# Shaping a minibinder against a YhcH/YjgK/YiaL family protein

The target was a YhcH/YjgK/YiaL family protein from *Candidatus* Colimorpha enterica. Its site consisted mostly of strands and loops, with hydrophobic patches among charged side chains.

Target sequence: MINDRISNSGKYNAVNADFAKVFAFLAGIDGSTALGRYDISDTAYVNVAEGDTVPRSEGRFEAHDIYADIQYMICGREVIDVCDAEGLCVTVDNPAGDIKFLAEPADYAQAYLGEGWFAVLFPGEAHRPMTAPDGIPMHVKKAVAKIKIN

Starting binder, 94 residues: MSVEELIEALRKLREMIERGAKGEVDMKELADFVAEIFNNLLAKGLPTFNFKKVYPAVVLPESLEEAERNVKERSERIARFIDNQIKFLQGVLQ

The two are predicted to dock like this:
Amino acid sequence: MINDRISNSGKYNAVNADFAKVFAFLAGIDGSTALGRYDISDTAYVNVAEGDTVPRSEGRFEAHDIYADIQYMICGREVIDVCDAEGLCVTVDNPAGDIKFLAEPADYAQAYLGEGWFAVLFPGEAHRPMTAPDGIPMHVKKAVAKIKIN
Amino acid sequence: MSVEELIEALRKLREMIERGAKGEVDMKELADFVAEIFNNLLAKGLPTFNFKKVYPAVVLPESLEEAERNVKERSERIARFIDNQIKFLQGVLQ
């Protein structure tokens, strides 16, 4: 996974052509950007959404097989727990929706998203997003980009 | 379901969550409805950002008793997730 500031996103444009396009879009949005879906290309889109962070115990690990995520914090803060999905028990599999829910791993890394920070989560990287860093829920506005890799 | 029908389904779900907080809802019926909405969002390629907090509380628990406890304990937060999902879908219609 990648965890960096949007001002540093140029380092990652070479992953594929859609990454450069998505990062350019994310750099141009702010708290006034309307909620909804924004199509970037035939293989990439961004959802601008609002929601509340939760205590870590209320989150669930999920993974995707087809799309990579770029999760970007517009207003607020969150922690995303990240680990390798390989070897984790799949508790629910929805292949039509490109989503699996996974059993709790033994260990994980953490990506902190303050305002203007993003995380890239590739297929095979299990993640538990929207964790309140201090355990106290807060309302956030964020973008979740989907880029087709497979 | 259309996006308009999904918004109406989410409003009905919000009411069911309020009743569930009082122990006045059939938890199997509630779980089946939550799963139906989740599957419709996925089938339409609509984001499940907020609804991914509703589904684990109501559908993923190993027992209906645990799901009922979650609804009773978390009903206000679950309702906010539903409201934010509606707000997102309203943005899609614009």
């Amino acid at each position: 996974m990648i965890n960096d500031r949007i001002s540093n996103s140029g380092k990652y444009n070479a992953v594929n052509a859609d990454f450069a396009k998505v990062f350019a879009f994310l750099a141009g949005i702010d708290g006034s950007t309307a909620l909804g879906r924004y199509d970037i290309s035939d293989t990439a889109y961004v959802n601008v959404a609002e929601g509340d962070t939760v205590p870590r115990s209320e989150g669930r690990f999920e993974a995707h097989d087809i799309y990579a995520d770029i999760q970007y914090m517009i207003c607020g803060r969150e922690v995303i727990d990240v680990c390798d999905a390989e070897g984790l028990c799949v508790t629910v599999d929805n292949p039509a929706g490109d989503i699996k829910f996974l059993a709790e791993p033994a260990d994980y890394a953490q990506a902190y998203l303050g305002e203007g920070w993003f995380a890239v989560l590739f297929p095979g990287e299990a993640h538990r997003p929207m964790t309140a860093p201090d355990g106290i829920p807060m309302h956030v506005k964020k973008a979740v980009a989907k880029i087709k890799i497979n | 379901m259309s996006v308009e029908e999904l918004i109406e389904a989410l409003r009905k779900l919000r009411e069911m969550i309020e009743r569930g907080a009082k122990g006045e809802v059939d938890m199997k019926e509630l779980a089946d409805f939550v799963a139906e909405i989740f599957n419709n969002l996925l089938a339409k390629g609509l984001p499940t950002f907020n609804f991914k907090k509703v589904y684990p509380a109501v559908v993923l628990p190993e027992s209906l008793e645990e799901a009922e406890r979650n609804v009773k304990e978390r009903s206000e937060r679950i309702a906010r997730f539903i409201d934010n999902q509606i707000k997102f879908l309203q943005g899609v219609l614009q």

All complexes were modeled, and every binding outcome was predicted from them rather than measured. Each mutant was made from, and compared with, the baseline, meaning the best design so far. Residues belong to the binder unless labeled as the target's.

## Helices 2, 3 and 4 across the site

K53Q, E73K and F81M together were predicted to boost binding. In helix 3, Q53 kept the lysine's contact with target V54 but lost its hydrogen bond to the target P129 backbone. In helix 4, M81 only grazed target V54, where phenylalanine had rested against target D52 and V54, and position 73 made no steady contact either way. F38 and K52 also reached target I99. No single mutation could be credited, and all three entered the baseline.

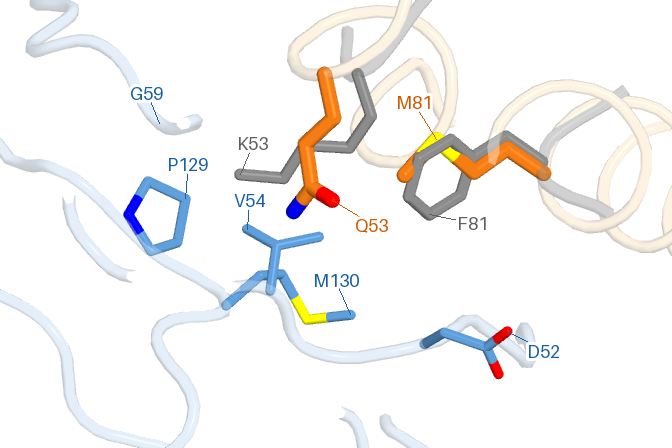
K53Q and F81M are shown with old side chains gray, new ones orange, and target residues, including D52, V54 and P129, blue. These views use one predicted model apiece and draw its polar contacts as dashes; only those that persist from model to model count as bonds in the text.

With N39F and K87E, computed binding went down. F39 in helix 2 replaced a hydrogen bond to target N94 with packing, while E87 in helix 4 turned a salt bridge with target E50 into a meeting of negative charges. Either change could have hurt.

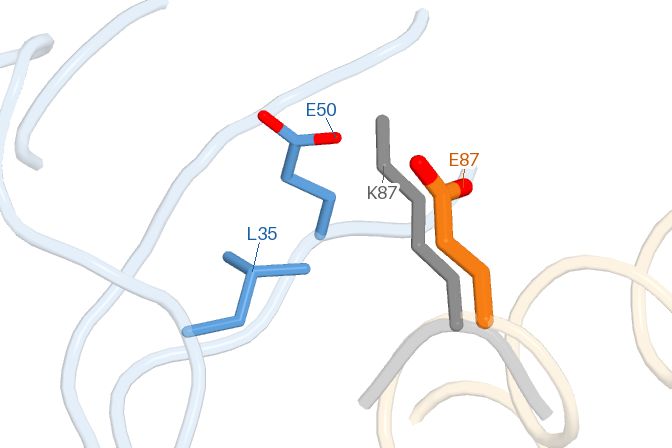
K87E appears with target L35 and E50.

F38L left predicted affinity about the same and was not kept. The helix 2 ring had lain against target I99 and F101, whereas leucine found no steady partner, suggesting that this packing was dispensable.

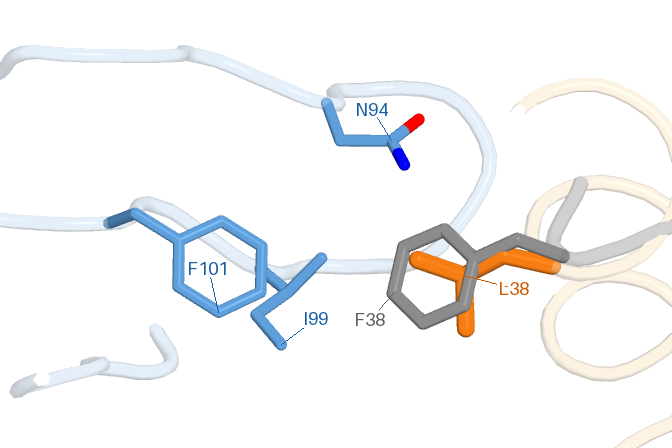
F38L is drawn with target N94, I99 and F101.

The mutant carrying F38I, L42T and K87V was expected to be a much weaker binder. I38 lost the ring's contacts, T42 in helix 2 retained target G97 but not I99, and V87 gave up the salt bridge with target E50. Since F38L had been tolerated, the latter two losses seemed likelier causes.

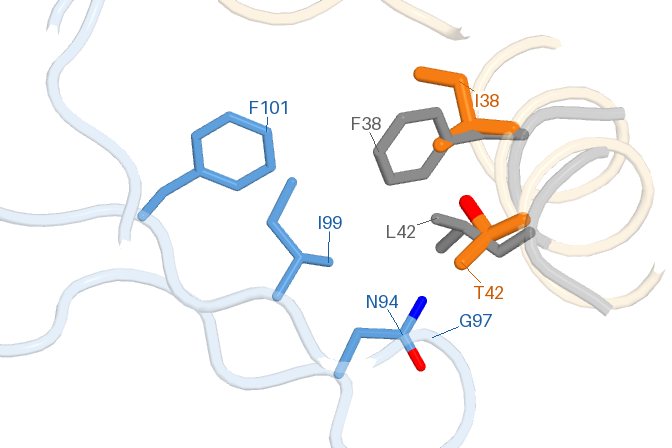
L42T and F38I appear with target G97, I99 and F101.

Combining F38L, M81P and N84D was predicted to diminish binding. N84 had sat against target E50 and G51, and aspartate brought negative charge near target E50 and D52. Neither L38 nor P81 held a steady contact, and proline, lacking a backbone hydrogen bond donor, may have disturbed helix 4.

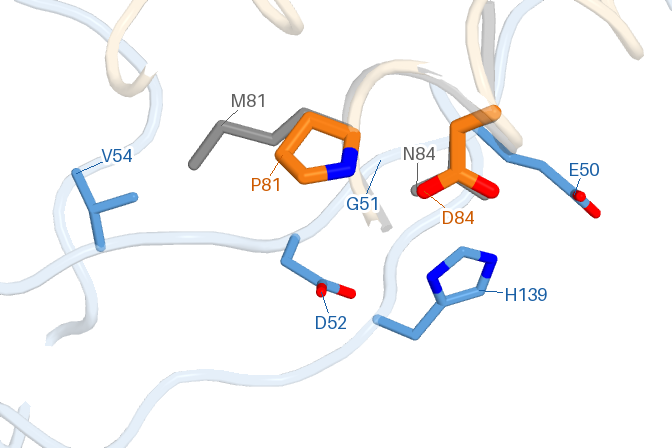
N84D and M81P are shown with target E50, D52 and V54.

After F49Y, R77E and R80Q, predicted affinity decreased sharply. Helix 4 lost its salt bridges from R77 to target E58 and from R80 to target D52, with E77 now facing a like charge. In helix 3, Y49 kept the phenylalanine's contacts with target A49, M130 and K142, but not E50 or V144. Poorer charge pairing was a plausible cause, though the added hydroxyl may also have mattered.

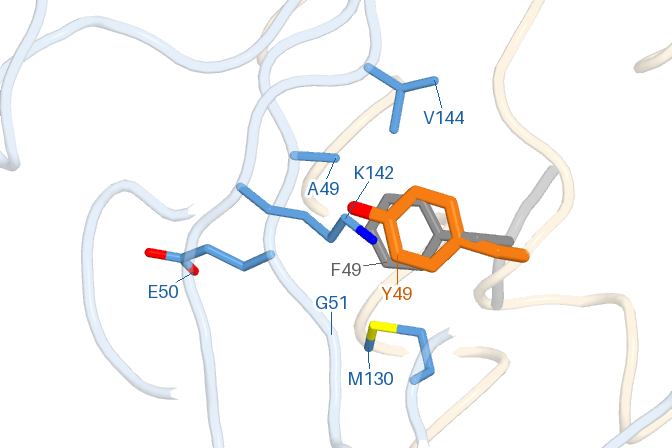
F49Y appears among target A49, E50, M130, K142 and V144.

## Helix 3 and the surface around target E50 to V54

N50L was expected to enhance affinity and joined the baseline. Asparagine had hydrogen bonded to the target E50 backbone; leucine instead nestled against target G51, D52 and M130. The preceding binder loop gained contacts from L46 to target R37 and from T48 to target A49. The new packing apparently outweighed the lost bond and some contacts lost elsewhere.

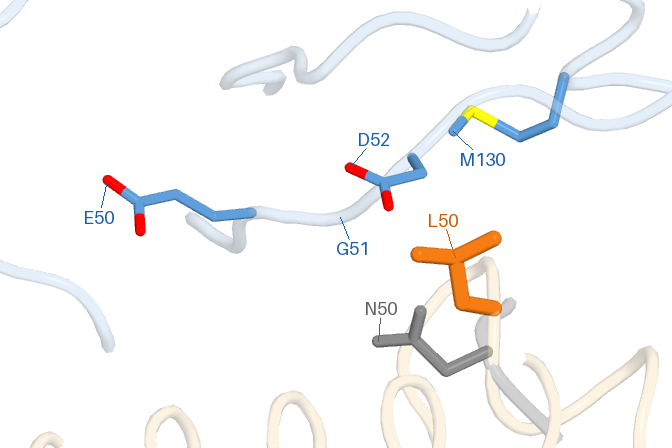
N50L is drawn with target E50, G51, D52 and M130.

With L50S and P56I, computed binding went up, and both were carried forward. S50 traded leucine's packing for the hydrogen bond to the target E50 backbone, and Q53 gained one to the target D52 backbone. I56 kept proline's contact with target R60 but not F101. Removing proline may have helped helix 3 settle, so the pair did not establish that serine alone beat leucine.

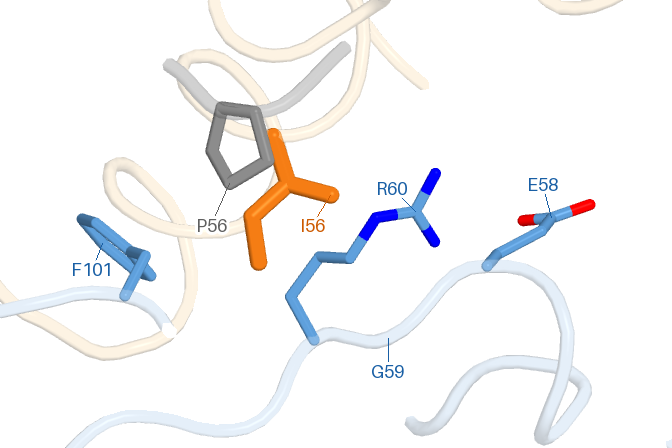
P56I appears with target E58, R60 and F101.

Q53R was predicted to diminish binding. Arginine kept target V54 and reached target M130, but its hydrogen bond went to the backbone of target P129, as the original lysine's had, instead of target D52. A neutral amide seemed to suit this spot better than a long cation.

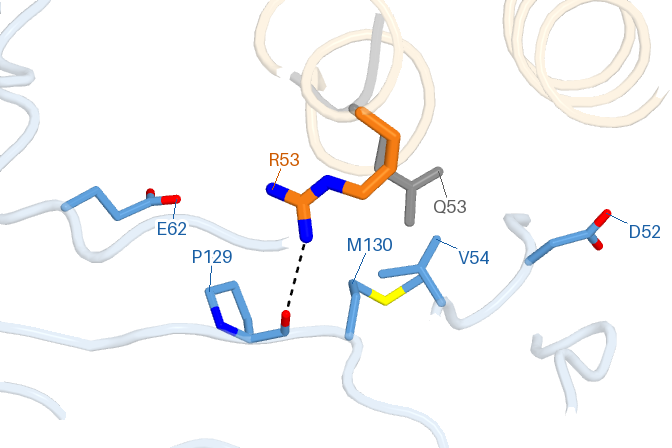
Q53R is shown with target D52, V54, P129 and M130.

F38L, K52R and N84R together were expected to reduce affinity. L38 lost target F101, but R52 preserved the salt bridge with target E62, and R84 added one with target D52 plus a hydrogen bond to target H139. These gains did not explain the result, although L46 and T48 also lost their contacts.

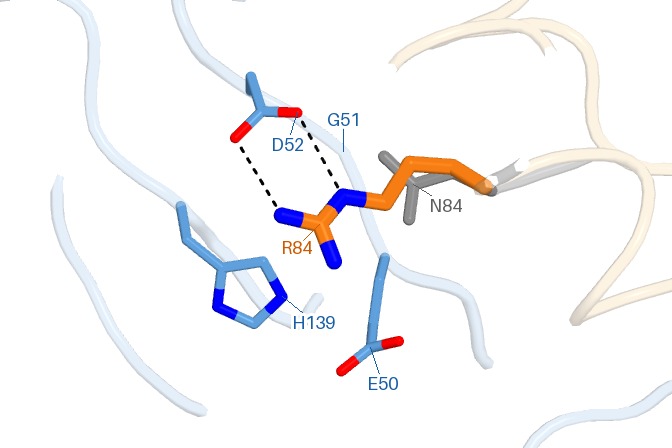
N84R appears with target E50, G51, D52 and H139.

For S50H, computed binding went down steeply. Histidine kept serine's hydrogen bond and pressed against target A49, E50 and G51, while L46, T48 and F49 lost contact with target R37, A49 and G51, respectively. Since leucine had been accepted here, the rigid, polar ring was perhaps more at fault than size alone.

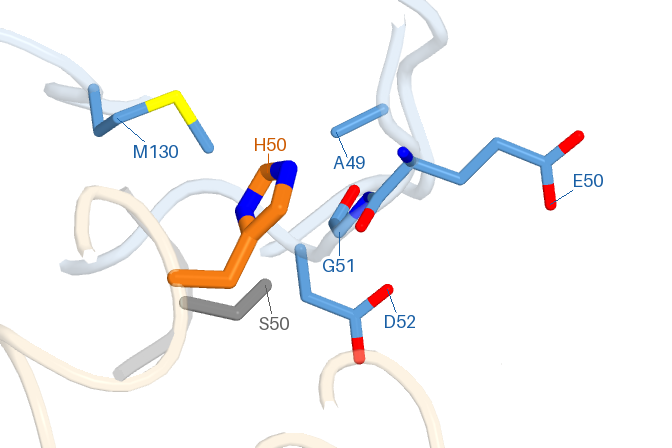
S50H is drawn with target A49, E50 and G51.

## Helix 4 near target L35 and E58

K87M was expected to give a weaker binder. In this baseline, lysine only brushed target L35 and no longer formed its salt bridge, while methionine made fuller contact with target L35. That left the decline unexplained, though a useful positive charge near the acidic surface would fit all the mutations tried here.

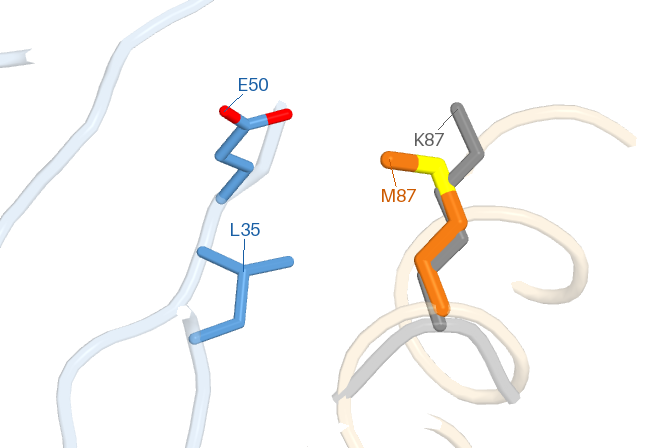
K87M is shown with target L35 and E50.

Predicted affinity decreased with V92H. Valine had sat against target G36, whereas histidine merely skimmed target L35, G36 and R37. A compact hydrophobic group probably fitted better over the glycine.

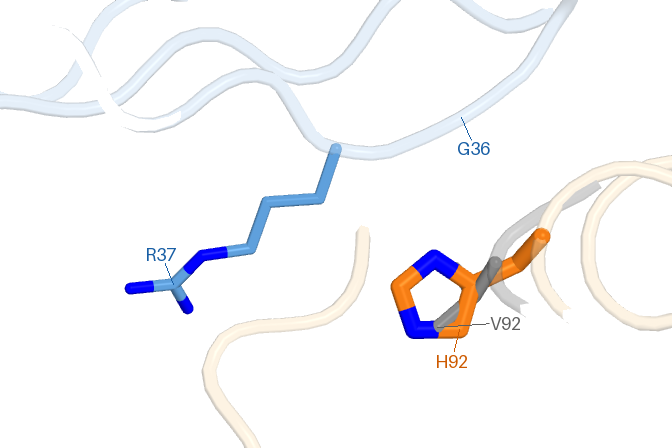
V92H appears with target G36 and R37.

Q53A, R77I and G91A were together predicted to diminish binding. A53 lost the glutamine's contacts, and I77 exchanged the salt bridge with target E58 for packing against target P137. S50 also lost its hydrogen bond. A91 met target L35 more fully than glycine had, but nonpolar gains apparently could not repay the polar losses.

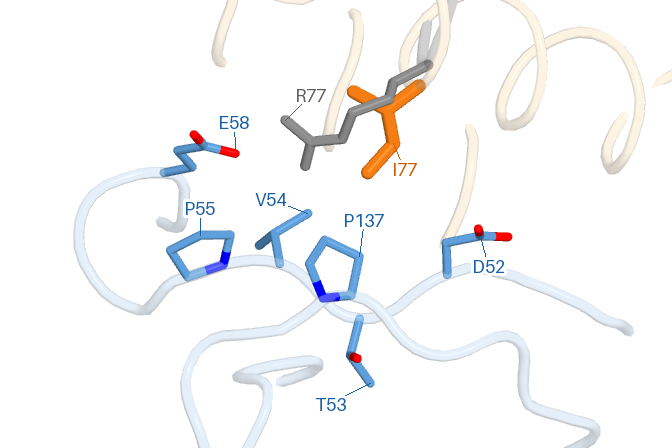
R77I is drawn with target V54, E58 and P137.

## The hydrophobic face of helix 3 and its flanks

With F49D, I56A and V92M, computed binding went down. D49 formed a salt bridge with target K142 but abandoned the ring's contacts with target A49, E50 and G51. A56 scarcely reached target R60, and M92 left target G36. The shared loss of packing was a likely cause.

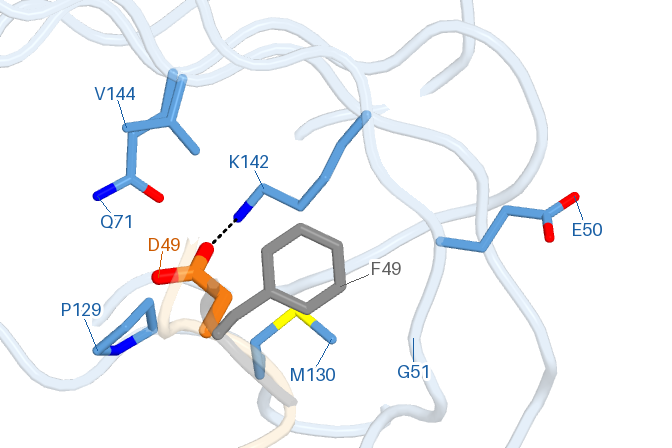
F49D appears with target E50, G51, M130 and K142.

The combination of F49L, Q53A and L60Q was expected to reduce affinity. L49 kept most of the ring's partners, but A53 could not hydrogen bond to target D52. Q60 only skirted target R60, V92 and F101, which leucine had covered, and an amide probably suited that largely hydrophobic patch poorly.

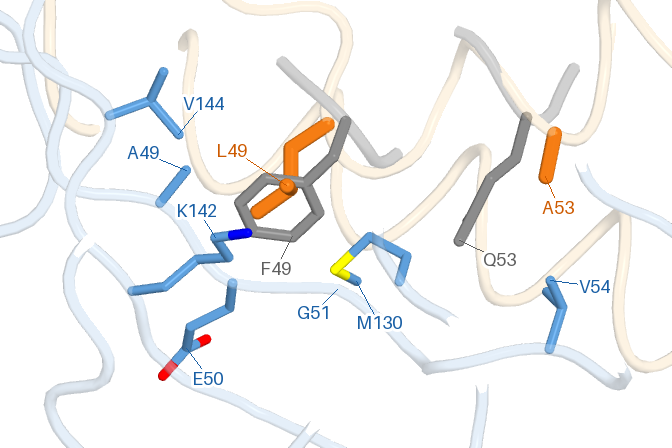
F49L and Q53A are shown with target A49, V54, M130 and K142.

L46Q left computed binding essentially unchanged, and the baseline stood. This loop residue gave up packing against target R37 for a glancing contact with target N47. Loss of that packing, common in the weaker mutants, was therefore unlikely to explain them alone.

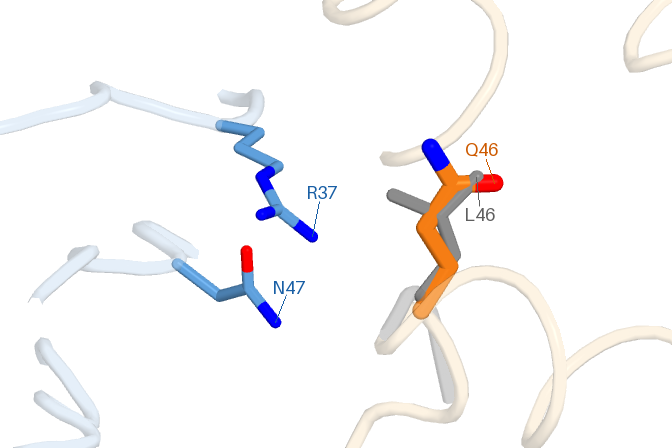
L46Q is drawn with target R37 and N47.

Predicted affinity decreased with E66R. Neither side chain at this helix 4 position made steady contact with the target, so no direct interaction explained it. The effect may have been indirect, since backbone hydrogen bonds from K44 to target R37 and from G45 to target N47 disappeared.

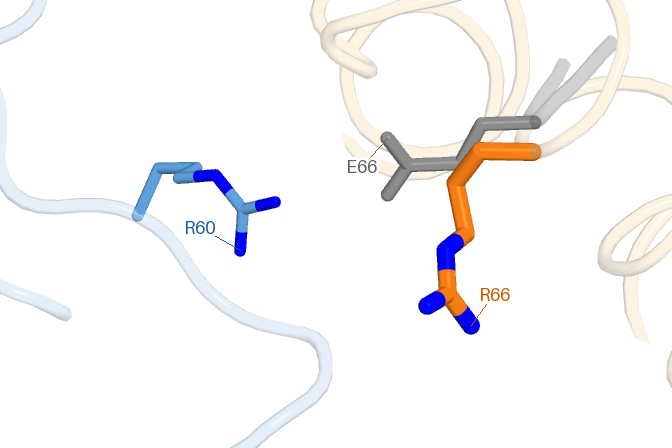
E66R appears with target R60.

## The whole interface

The best design carried N50S, K53Q, P56I, E73K and F81M, and was expected to be a much stronger binder than the starting one. Its interface was modeled with confidence.

Final sequence: MSVEELIEALRKLREMIERGAKGEVDMKELADFVAEIFNNLLAKGLPTFSFKQVYIAVVLPESLEEAERNVKKRSERIARMIDNQIKFLQGVLQ

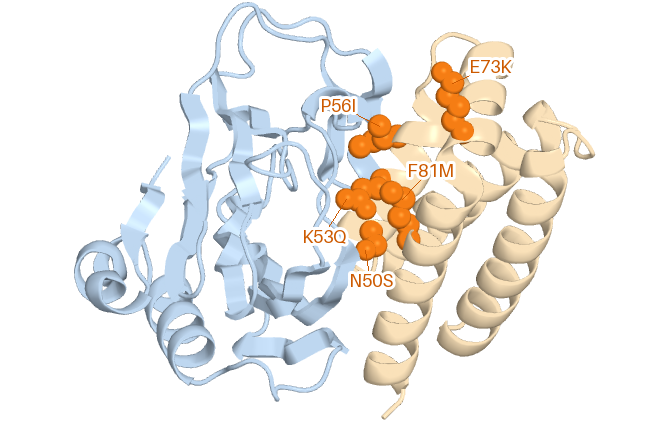
The final complex is shown with the target pale blue, the binder pale orange, and side chains that differ from the start as orange spheres.

The predictions favored hydrophobic packing, with F49 against target A49 and M130, L42 against target I99, L60 against target V92 and F101, and a compact V92 over target G36. They also favored positive side chains opposite acids: K52 at target E62, R77 at target E58 and R80 at target D52. Much of this evidence came from combined mutations, and Y55, R74 and F88 made contacts but were never varied.

Along the target backbone from E50 to D52, the predictions preferred glutamine at binder position 53 and either a hydrogen-bonding serine or a well-packed leucine at position 50. They argued against histidine at 50 or 92, arginine at 53 or 66, removing the lysine at 87, and placing acidic side chains on helix 4 opposite target E50, D52 or E58.